The starting design is an antibody Fv modeled against a DUF2249 domain-containing protein from a Lysobacter species, possibly a single domain of that protein.

Target: MQENAMACGSRPDAPLDLRGLPAPVPMERALAAVERLGAGVDLELLTPQMPYPLIQLLGERGFAVAAERCADGTARLRVRRPAGR

Starting design: VH: QVHLVQSGSELKKPGASVKVSCKASGYNVRSLVIKWVRQAPGQGLEWMGWIDMDSGETAYAQGFTGRFVFSLDTSVDTAFLEISSLKTEDTGIYYCATPEFEEVGGIIRFLPHLSVWGRGTLVTVSS VL: QSVLTQPPSASGTPGQSVNISCSGSSSNIGAYAVYWYQQLPGTAPKLLIYRNDERPSGVPDRFSGSKSDTSASLAISGLRSEDEADYYCATSDRKTNMMLFGGGTKLTVL

In silico complex, binder last:
Amino acid sequence: MQENAMACGSRPDAPLDLRGLPAPVPMERALAAVERLGAGVDLELLTPQMPYPLIQLLGERGFAVAAERCADGTARLRVRRPAGR
Amino acid sequence: QVHLVQSGSELKKPGASVKVSCKASGYNVRSLVIKWVRQAPGQGLEWMGWIDMDSGETAYAQGFTGRFVFSLDTSVDTAFLEISSLKTEDTGIYYCATPEFEEVGGIIRFLPHLSVWGRGTLVTVSS
Amino acid sequence: QSVLTQPPSASGTPGQSVNISCSGSSSNIGAYAVYWYQQLPGTAPKLLIYRNDERPSGVPDRFSGSKSDTSASLAISGLRSEDEADYYCATSDRKTNMMLFGGGTKLTVL
């Protein structure tokens, strides 16, 4: 219910902005930042396009990943390292 | 749901080439990442790499960066694996596989429990 | 390249329990979610366990997964003859950014 059509471009809390960067830089920087996340911590990423390979890799690694397409063709990802068992 | 249909068995001589196809059908097939897996006779599974059906971006695992090429034909939602300069050790079953993504309310999520595999393509290379 | 080590074989009788181990390192099992695949003779692999211990719909609860440190285990209770198959663990590897399979374990049900 907390969907906001403006979220992709209006009021992010300091996301990691990877837009405008050529491959493979967005993937490399995203992976480095995600690997530093503490348990239960969120990271937001802005990517040049919907990054299905990154989403798959992070999901396979066990991170919670949700992604939203932005009107300009970029994407916003929310990545969370799950808390321990 | 997504289904992956692979081309039929191939019998080749060393030095030839082969092109294995993996046709995707179902909902949102352009949002797939197609992974390729090799299994030599009596051996285990090996991840070869993947291709993004949306962008055409590829990645190859170590050991598969030379004679192995992934490609797409998006007009027929088909991924391909091409192996050139075939060797007898290329004999094996080649699988394509993909996870699914769910889109609800504009939000895309990875669904690891919905892993889909093709039935495999046997490639036999013998002199 | 990094390696996930499984025993090459395992066996049990109907009704028994067996465990299949998978040993890795801090760069794979120690860091990331573990998956298990079942491969029946002549068929494609089928996902049995994901995210260490979760089952897809349709997988019976006598299959369970766990991990500790750099090792993972698949437990099969109440063995049945149809469980005779090859079993593979898999996980991502930080060094290669690729998935790895274990060498596989052939389970025989006597």
């Amino acid at each position: 219910m907390q969907e906001n059509a403006m979220a992709c471009g209006s009021r992010p809390d300091a996301p990691l902005d990877l837009r405008g960067l050529p491959a493979p830089v967005p993937m490399e920087r995203a992976l480095a930042a995600v690997e530093r996340l503490g348990a239960g911590v969120d990271l937001e990423l802005l990517t040049p396009q919907m990054p299905y390979p990154l989403i798959q890799l992070l999901g396979e690694r066990g991170f919670a990943v949700a992604a939203e397409r932005c009107a300009d063709g970029t994407a916003r990802l929310r990545v969370r390292r799950p808390a321990g068992r | 749901q997504v289904h992956l249909v692979q081309s039929g068995s191939e019998l080749k001589k060393p030095g030839a080439s082969v092109k294995v196809s993996c046709k995707a059908s179902g909902y949102n097939v352009r949002s797939l990442v197609i992974k390729w897996v090799r299994q030599a006779p009596g051996q285990g599974l090996e991840w070869m790499g993947w291709i993004d059906m949306d962008s055409g971006e590829t990645a190859y695992a170590q050991g598969f960066t030379g004679r192995f090429v992934f490609s797409l034909d998006t007009s027929v939602d088909t991924a391909f694996l091409e192996i050139s300069s075939l060797k007898t050790e290329d004999t094996g079953i080649y699988y394509c596989a993909t996870p699914e993504f769910e889109e609800v309310g504009g939000i895309i999520r990875f669904l690891p429990h919905l892993s889909v595999w093709g039935r495999g393509t046997l490639v036999t290379v013998s002199s | 390249q990094s390696v996930l080590t499984q025993p090459p074989s395992a066996s049990g009788t109907p009704g028994q329990s067996v465990n299949i181990s998978c040993s890795g390192s801090s760069s794979n099992i120690g860091a990331y979610a573990v998956y298990w695949y079942q491969q029946l003779p002549g068929t494609a692999p089928k996902l049995l366990i994901y995210r260490n211990d979760e089952r897809p719909s349709g997988v019976p609860d006598r299959f369970s997964g766990s991990k500790s440190d750099t090792s993972a285990s698949l437990a099969i209770s109440g063995l049945r003859s149809e469980d005779e198959a090859d079993y593979y663990c898999a996980t991502s590897d930080r060094k290669t950014n690729m998935m790895l399979f274990g060498g596989g374990t052939k389970l025989t049900v006597l």

Numbering is sequential along each chain. The Fv sits mainly on the target helix bearing Tyr52, Pro53, Gln56, Glu60 and Arg61. Heavy CDR-H1 and CDR-H2 cover the Tyr52 end, while CDR-H3 crosses the helix to the target strand around Ala67. The light chain surrounds target Glu60 and Arg61 and reaches Glu35 on another helix.

All structures here are computed, so every effect on binding is a prediction, not a measurement. Each round is compared with the parent, the best design up to that point.

## Round 1: light Y35H

Light Y35H, in CDR-L1, is predicted to be advantageous. Histidine preserves the tyrosine's hydrogen bond to the backbone of target Glu60, although both this position and heavy Phe110 stop packing against that residue. These contacts do not explain the gain. The variant becomes the parent.

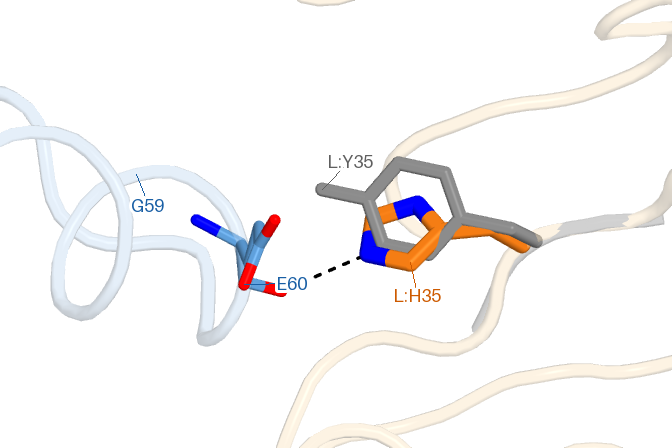
Light Y35H beside target Gly59 and Glu60, with the old side chain gray, the new one orange and target residues blue. These views use one predicted model apiece and draw its polar contacts as dashes; the text goes by what most predictions agree on, which may be fewer bonds.

## Round 2: heavy S55P

With heavy S55P in CDR-H2, the design ranks lower. Neither residue contacts the target consistently, but neighboring heavy Asp54 leaves target Tyr52, and light Ser92 loses its hydrogen bond to target Arg61. Proline may constrain the loop unfavorably.

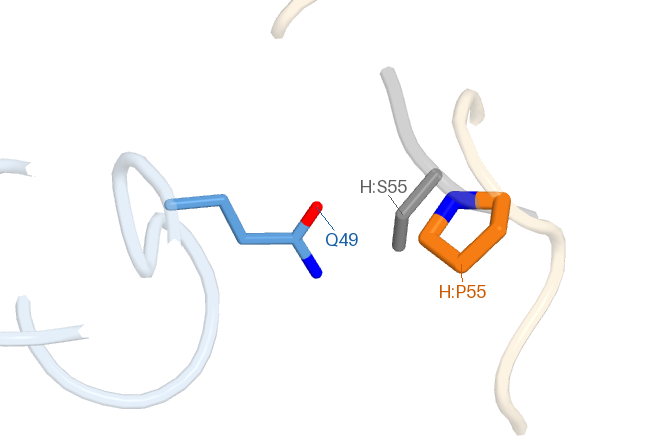
Heavy S55P near target Gln49.

## Round 3: heavy F110A and light D93S

Together, heavy F110A (CDR-H3) and light D93S (CDR-L3) are predicted to be neutral, and the parent stays. Alanine packs against target Ile55 as phenylalanine does. Light position 93 bonds to target Arg61 through its backbone, which plausibly lets serine substitute.

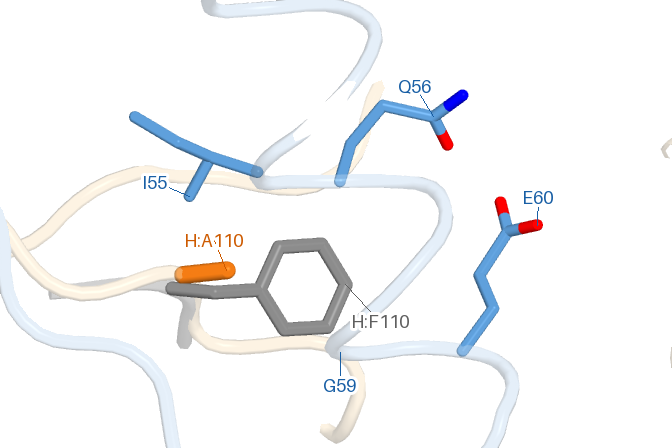
Heavy F110A with target Ile55, Gln56, Gly59 and Glu60.

## Round 4: light Y32H

Light Y32H, in CDR-L1, gives a poorer predicted binder. Tyrosine packs against target Glu35 and Arg61 and hydrogen bonds to both. Histidine keeps the packing but bonds only to Glu35, perhaps because it has less reach.

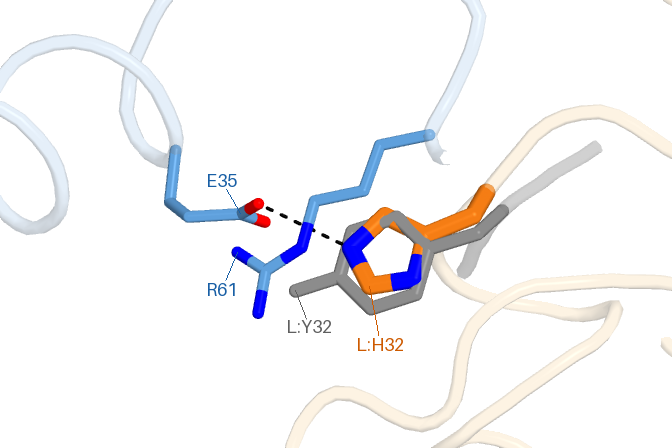
Light Y32H with target Glu35 and Arg61.

## Round 5: heavy R30F

The heavy R30F variant, altered in CDR-H1, ranks lower. Arginine only grazes target Tyr52, and phenylalanine finds no lasting partner. Elsewhere, heavy Trp50 gains packing with target Met27, while light Asp53 loses its salt bridge to target Arg85. The cost may be indirect.

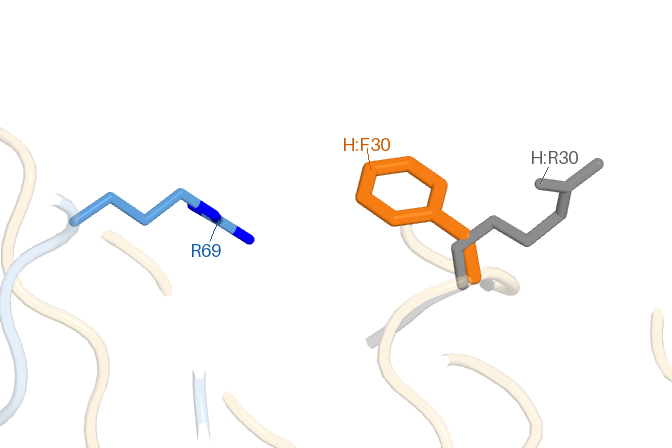
Heavy R30F near target Arg69.

## Round 6: heavy K35R

Heavy K35R, in CDR-H1, is predicted to be severely damaging. Lysine packs against target Gln56 and forms a salt bridge with Glu60. Arginine keeps the bridge, packs against Glu60 and hydrogen bonds to Gln56. The light chain gains a backbone bond from Ala31 to target Arg81 but loses the hydrogen bond from Ser92 to target Arg61. Extra bulk may disturb the fit despite the conserved charge.

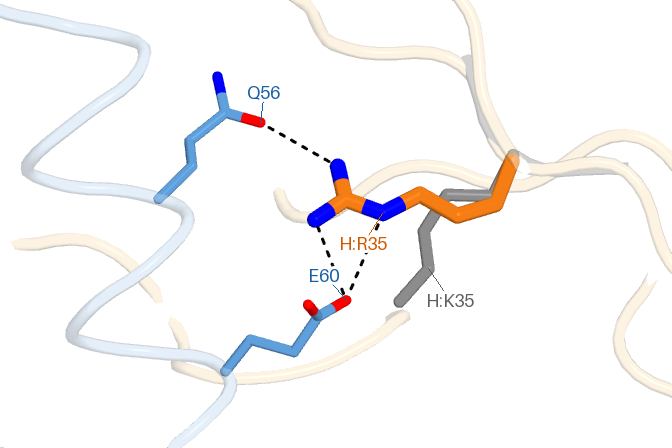
Heavy K35R with target Gln56 and Glu60, the old binder laid onto the new pose.

## Round 7: light Y32R

Light Y32R is expected to make a much weaker binder. The variant has no reliable pose, so its contacts cannot be assigned. A flexible cation may be a poor substitute for a ring lying against the positively charged target Arg61.

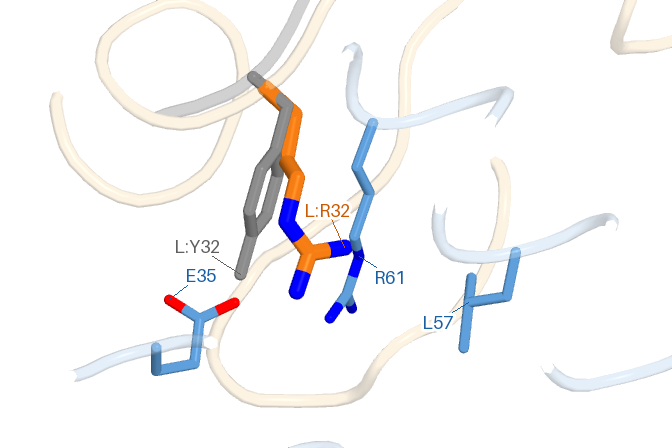
Light Y32R with target Glu35, Leu57 and Arg61, the variant laid onto the earlier design's pose.

## Round 8: heavy E103L and light Y32N

Combining heavy E103L (CDR-H3) with light Y32N ranks far lower. Heavy position 103 has no stable contact in either parent or variant. Asparagine still packs against target Arg61 but gives up target Glu35 and both of tyrosine's hydrogen bonds, and light Ser92 also loses its bond to Arg61. The missing ring is a plausible cause, though neither mutation is isolated.

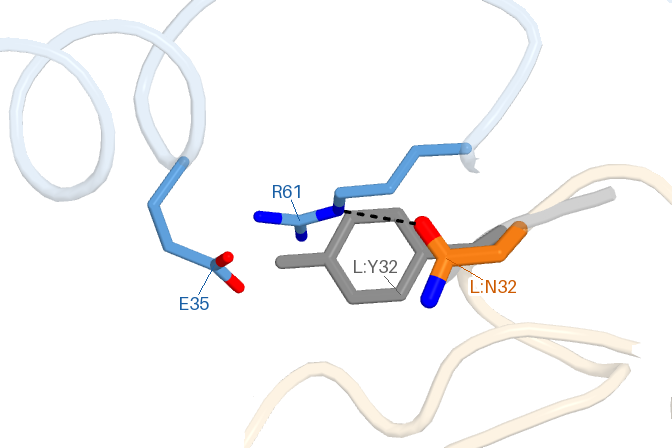
Light Y32N with target Glu35 and Arg61.

## Round 9: heavy D52E and heavy I108L

Heavy D52E (CDR-H2) with heavy I108L (CDR-H3) is a poorer predicted binder. Glutamate retains aspartate's packing against target Pro53. Leucine preserves the backbone bond to target Ala67 and adds packing with Met50 and Ala67. However, heavy Asp54 leaves target Tyr52 and light Ser92 stops bonding to target Arg61. Either mutation could be responsible.

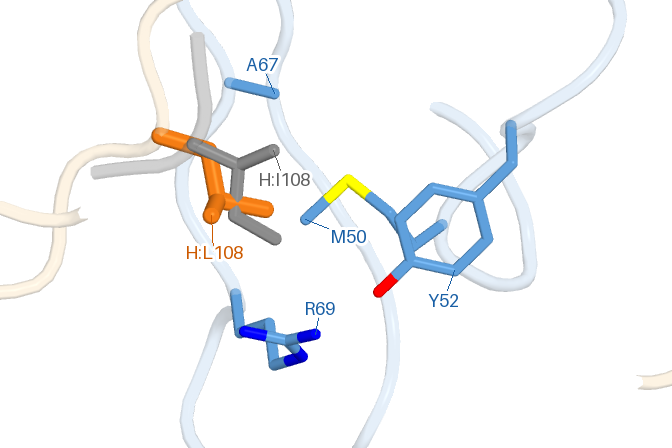
Heavy I108L with target Met50, Tyr52, Ala67 and Arg69.

## Round 10: light A33L

Light A33L, in CDR-L1, is expected to give a stronger binder. Alanine's backbone hydrogen bond to target Arg61 gives way to leucine packing against Arg61 and Gly62. Covering the end of this helix with a larger nonpolar group apparently outweighs both that loss and the approach of light Arg51 to the like-charged target Arg85. Leu33 is carried forward.

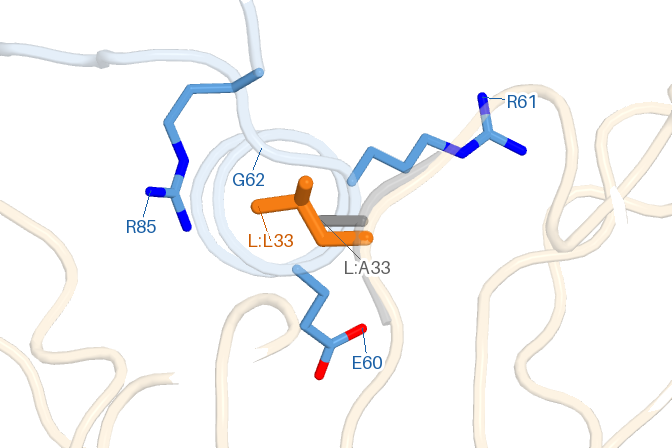
Light A33L with target Glu60, Arg61, Gly62 and Arg85.

## Round 11: light Y32D

Light Y32D ranks far below the parent. Aspartate forms a salt bridge with target Arg61 but loses target Glu35, which may repel it. Light His35 also loses its bond to target Glu60, and light Arg51 and Asp53 their links to target Arg85. Charge pairing seems unable to replace a ring that spans Glu35 and Arg61.

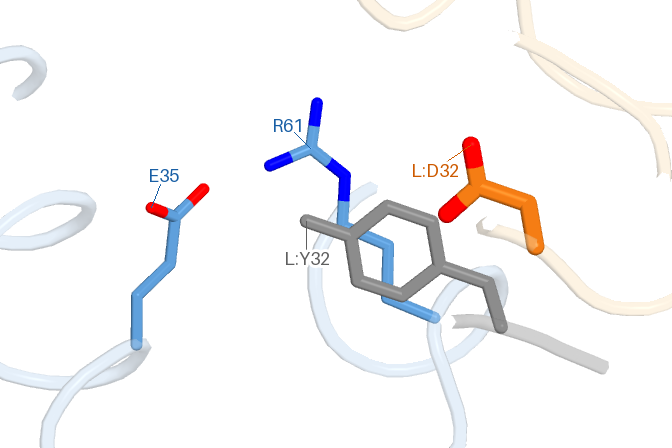
Light Y32D with target Glu35 and Arg61.

## Round 12: heavy S55G and light S92V

Pairing heavy S55G with light S92V (CDR-L3) is predicted to be highly damaging. Glycine gives up only a marginal contact with target Gln49. Valine packs against target Glu60 and Arg61 but lacks the hydroxyl that bonds to Arg61, and light Asp93 loses its backbone bond there too. Lost polar partners could explain the result, as could a looser CDR-H2.

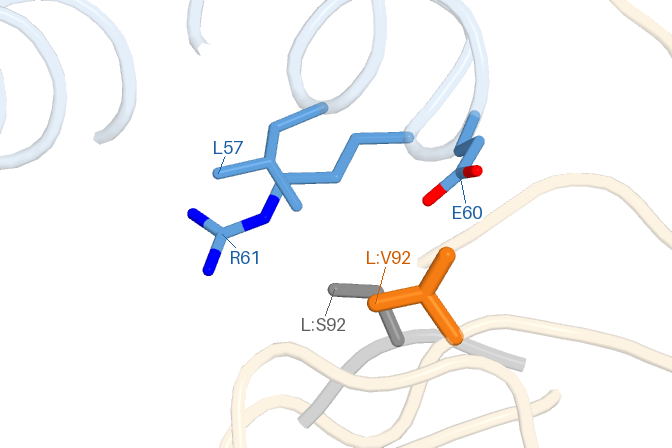
Light S92V with target Leu57, Glu60 and Arg61.

## Round 13: heavy I108V and light H35Y

Heavy I108V with the reversion light H35Y is a better predicted binder. Valine keeps isoleucine's packing against target Met50 and Tyr52 and its backbone bond to Ala67. Heavy Gly106 gains a backbone bond to target Arg69, suggesting closer pairing with the strand. Light Tyr35 keeps the bond to target Glu60 and restores packing there. Light Arg51 moves clear of target Arg85, while heavy Val33 leaves target Gln56. Credit cannot be divided, and both mutations enter the parent.

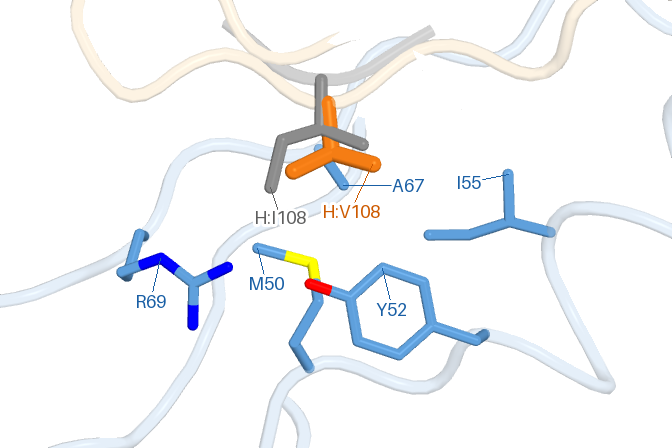
Heavy I108V with target Met50, Tyr52, Ile55, Ala67 and Arg69.

## Round 14: heavy K35W and heavy R109E

A much weaker binder is expected from heavy K35W with heavy R109E (CDR-H3). Tryptophan hydrogen bonds to target Gln56, as lysine now does, and packs against it, but cannot form the salt bridge with Glu60. Heavy position 109 only brushes the target strand before and after. Bulk and lost charge at heavy position 35 are likely contributors, though not tested alone here.

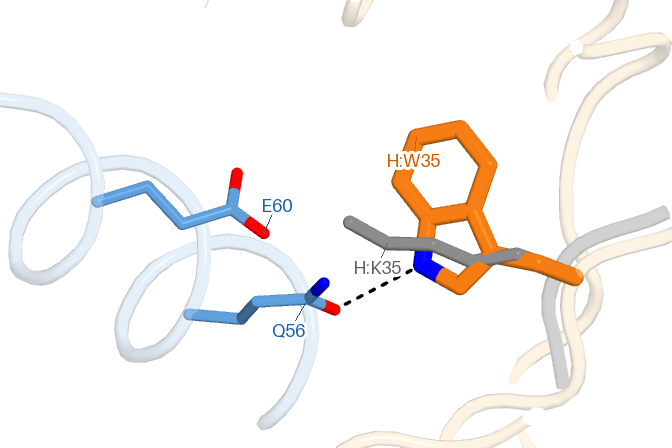
Heavy K35W with target Gln56 and Glu60.

## Round 15: light R94D

Light R94D, in CDR-L3, ranks far lower. Arginine lies only loosely against target Glu35 and Arg61 in the parent, and aspartate makes no sustained contact. The pose shifts: heavy Ser31 and Val33 leave target Tyr52, and light Arg51 meets target Ala64. Repulsion from Glu35 may drive the movement.

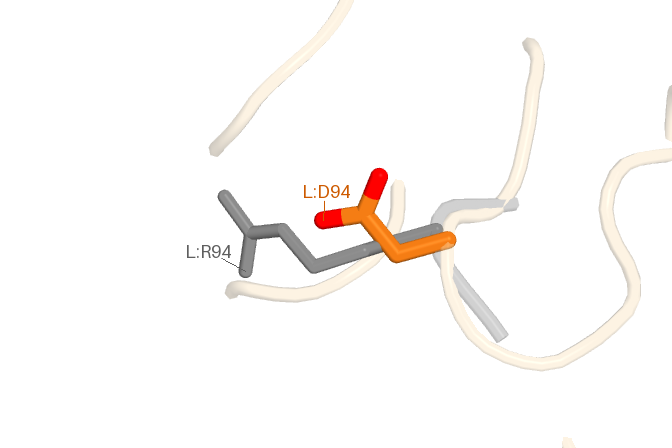
Light R94D, the old binder laid onto the new pose, with no target residue close enough to draw.

## Round 16: heavy V33K

Heavy V33K, in CDR-H1, is predicted to be damaging. Valine packs against target Tyr52 and Pro53, whereas lysine merely grazes Glu60. In the shifted pose, heavy Ser31 trades Tyr52 for a backbone bond to target Gln56, and heavy Lys35 loses its own bond to Gln56. A long, charged side chain probably fits this nonpolar patch poorly.

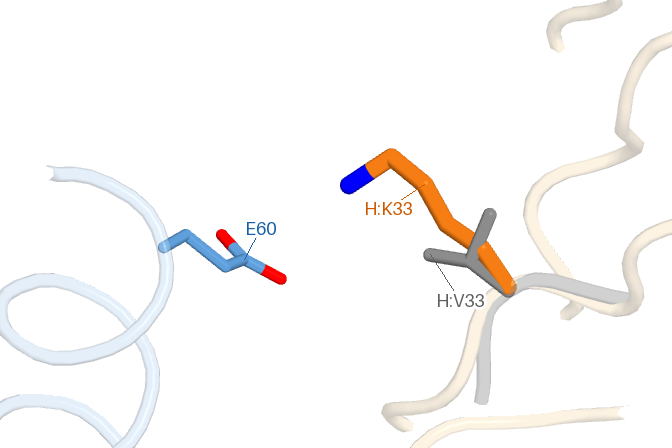
Heavy V33K with target Glu60, the old binder laid onto the new pose.

## Round 17: heavy D54G and light L33A

Heavy D54G (CDR-H2) with the reversion light L33A is a far poorer predicted binder. Glycine loses aspartate's packing against target Tyr52, and alanine loses leucine's against target Arg61 and Gly62. Heavy Lys35, Glu57 and Ile107 also lose contacts with target Gln56, Ala23 and Ala66, respectively. The result fits the benefit of Leu33 in round 10, but the glycine may contribute.

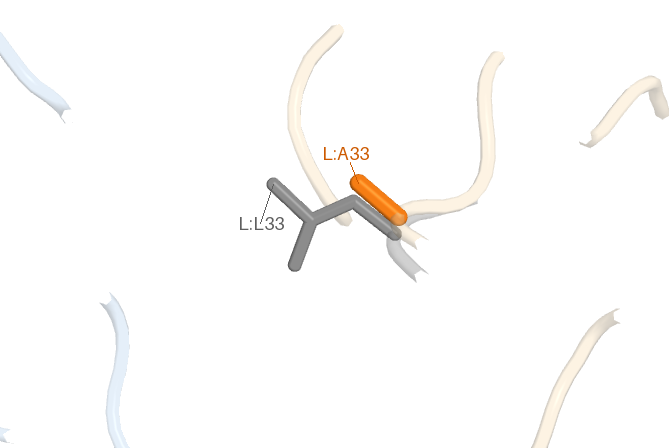
Light L33A, the old binder laid onto the new pose, with no target residue close enough to draw.

## Final design and target preferences

The best design comes from round 13 and differs from the start only by light A33L and heavy I108V. It ranks far higher than the start, with a confidently predicted interface.

Final design: VH: QVHLVQSGSELKKPGASVKVSCKASGYNVRSLVIKWVRQAPGQGLEWMGWIDMDSGETAYAQGFTGRFVFSLDTSVDTAFLEISSLKTEDTGIYYCATPEFEEVGGIVRFLPHLSVWGRGTLVTVSS VL: QSVLTQPPSASGTPGQSVNISCSGSSSNIGAYLVYWYQQLPGTAPKLLIYRNDERPSGVPDRFSGSKSDTSASLAISGLRSEDEADYYCATSDRKTNMMLFGGGTKLTVL

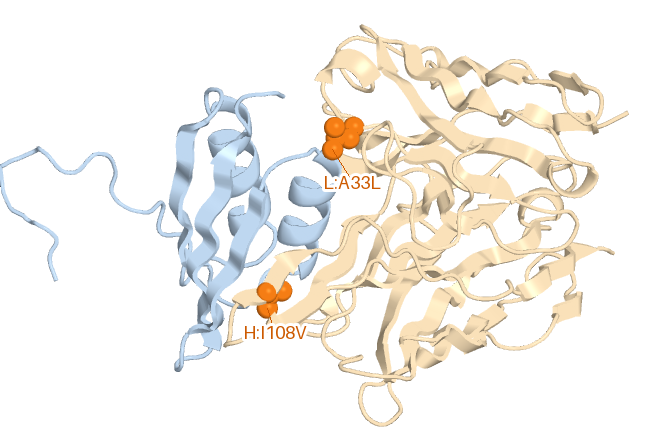
The final complex, with the target pale blue, the binder pale orange and side chains that differ from the start as orange spheres.

Around target Glu35 and Arg61, the predictions favor tyrosine at light 32 over every replacement tried, along with nonpolar leucine at light 33 and arginine rather than an acid at light 94. Light Ser92 and Asn97 give Arg61 polar partners. Target Glu60 suits lysine at heavy 35 and a hydrogen-bonding ring at light 35, where the preference between histidine and tyrosine may depend on context.

At target Tyr52 and Pro53, the models favor compact nonpolar packing from heavy Val33, with heavy Ser31, Asp54 and Phe101 also meeting Tyr52. CDR-H3 pairs with the target strand through its backbone, and the best design has a small branched side chain at heavy 108.

The predictions argue against extra bulk at heavy 35, lysine at heavy 33, proline at heavy 55 and phenylalanine at heavy 30. They also disfavor gaining a salt bridge at the expense of a ring that packs and hydrogen bonds across two target residues.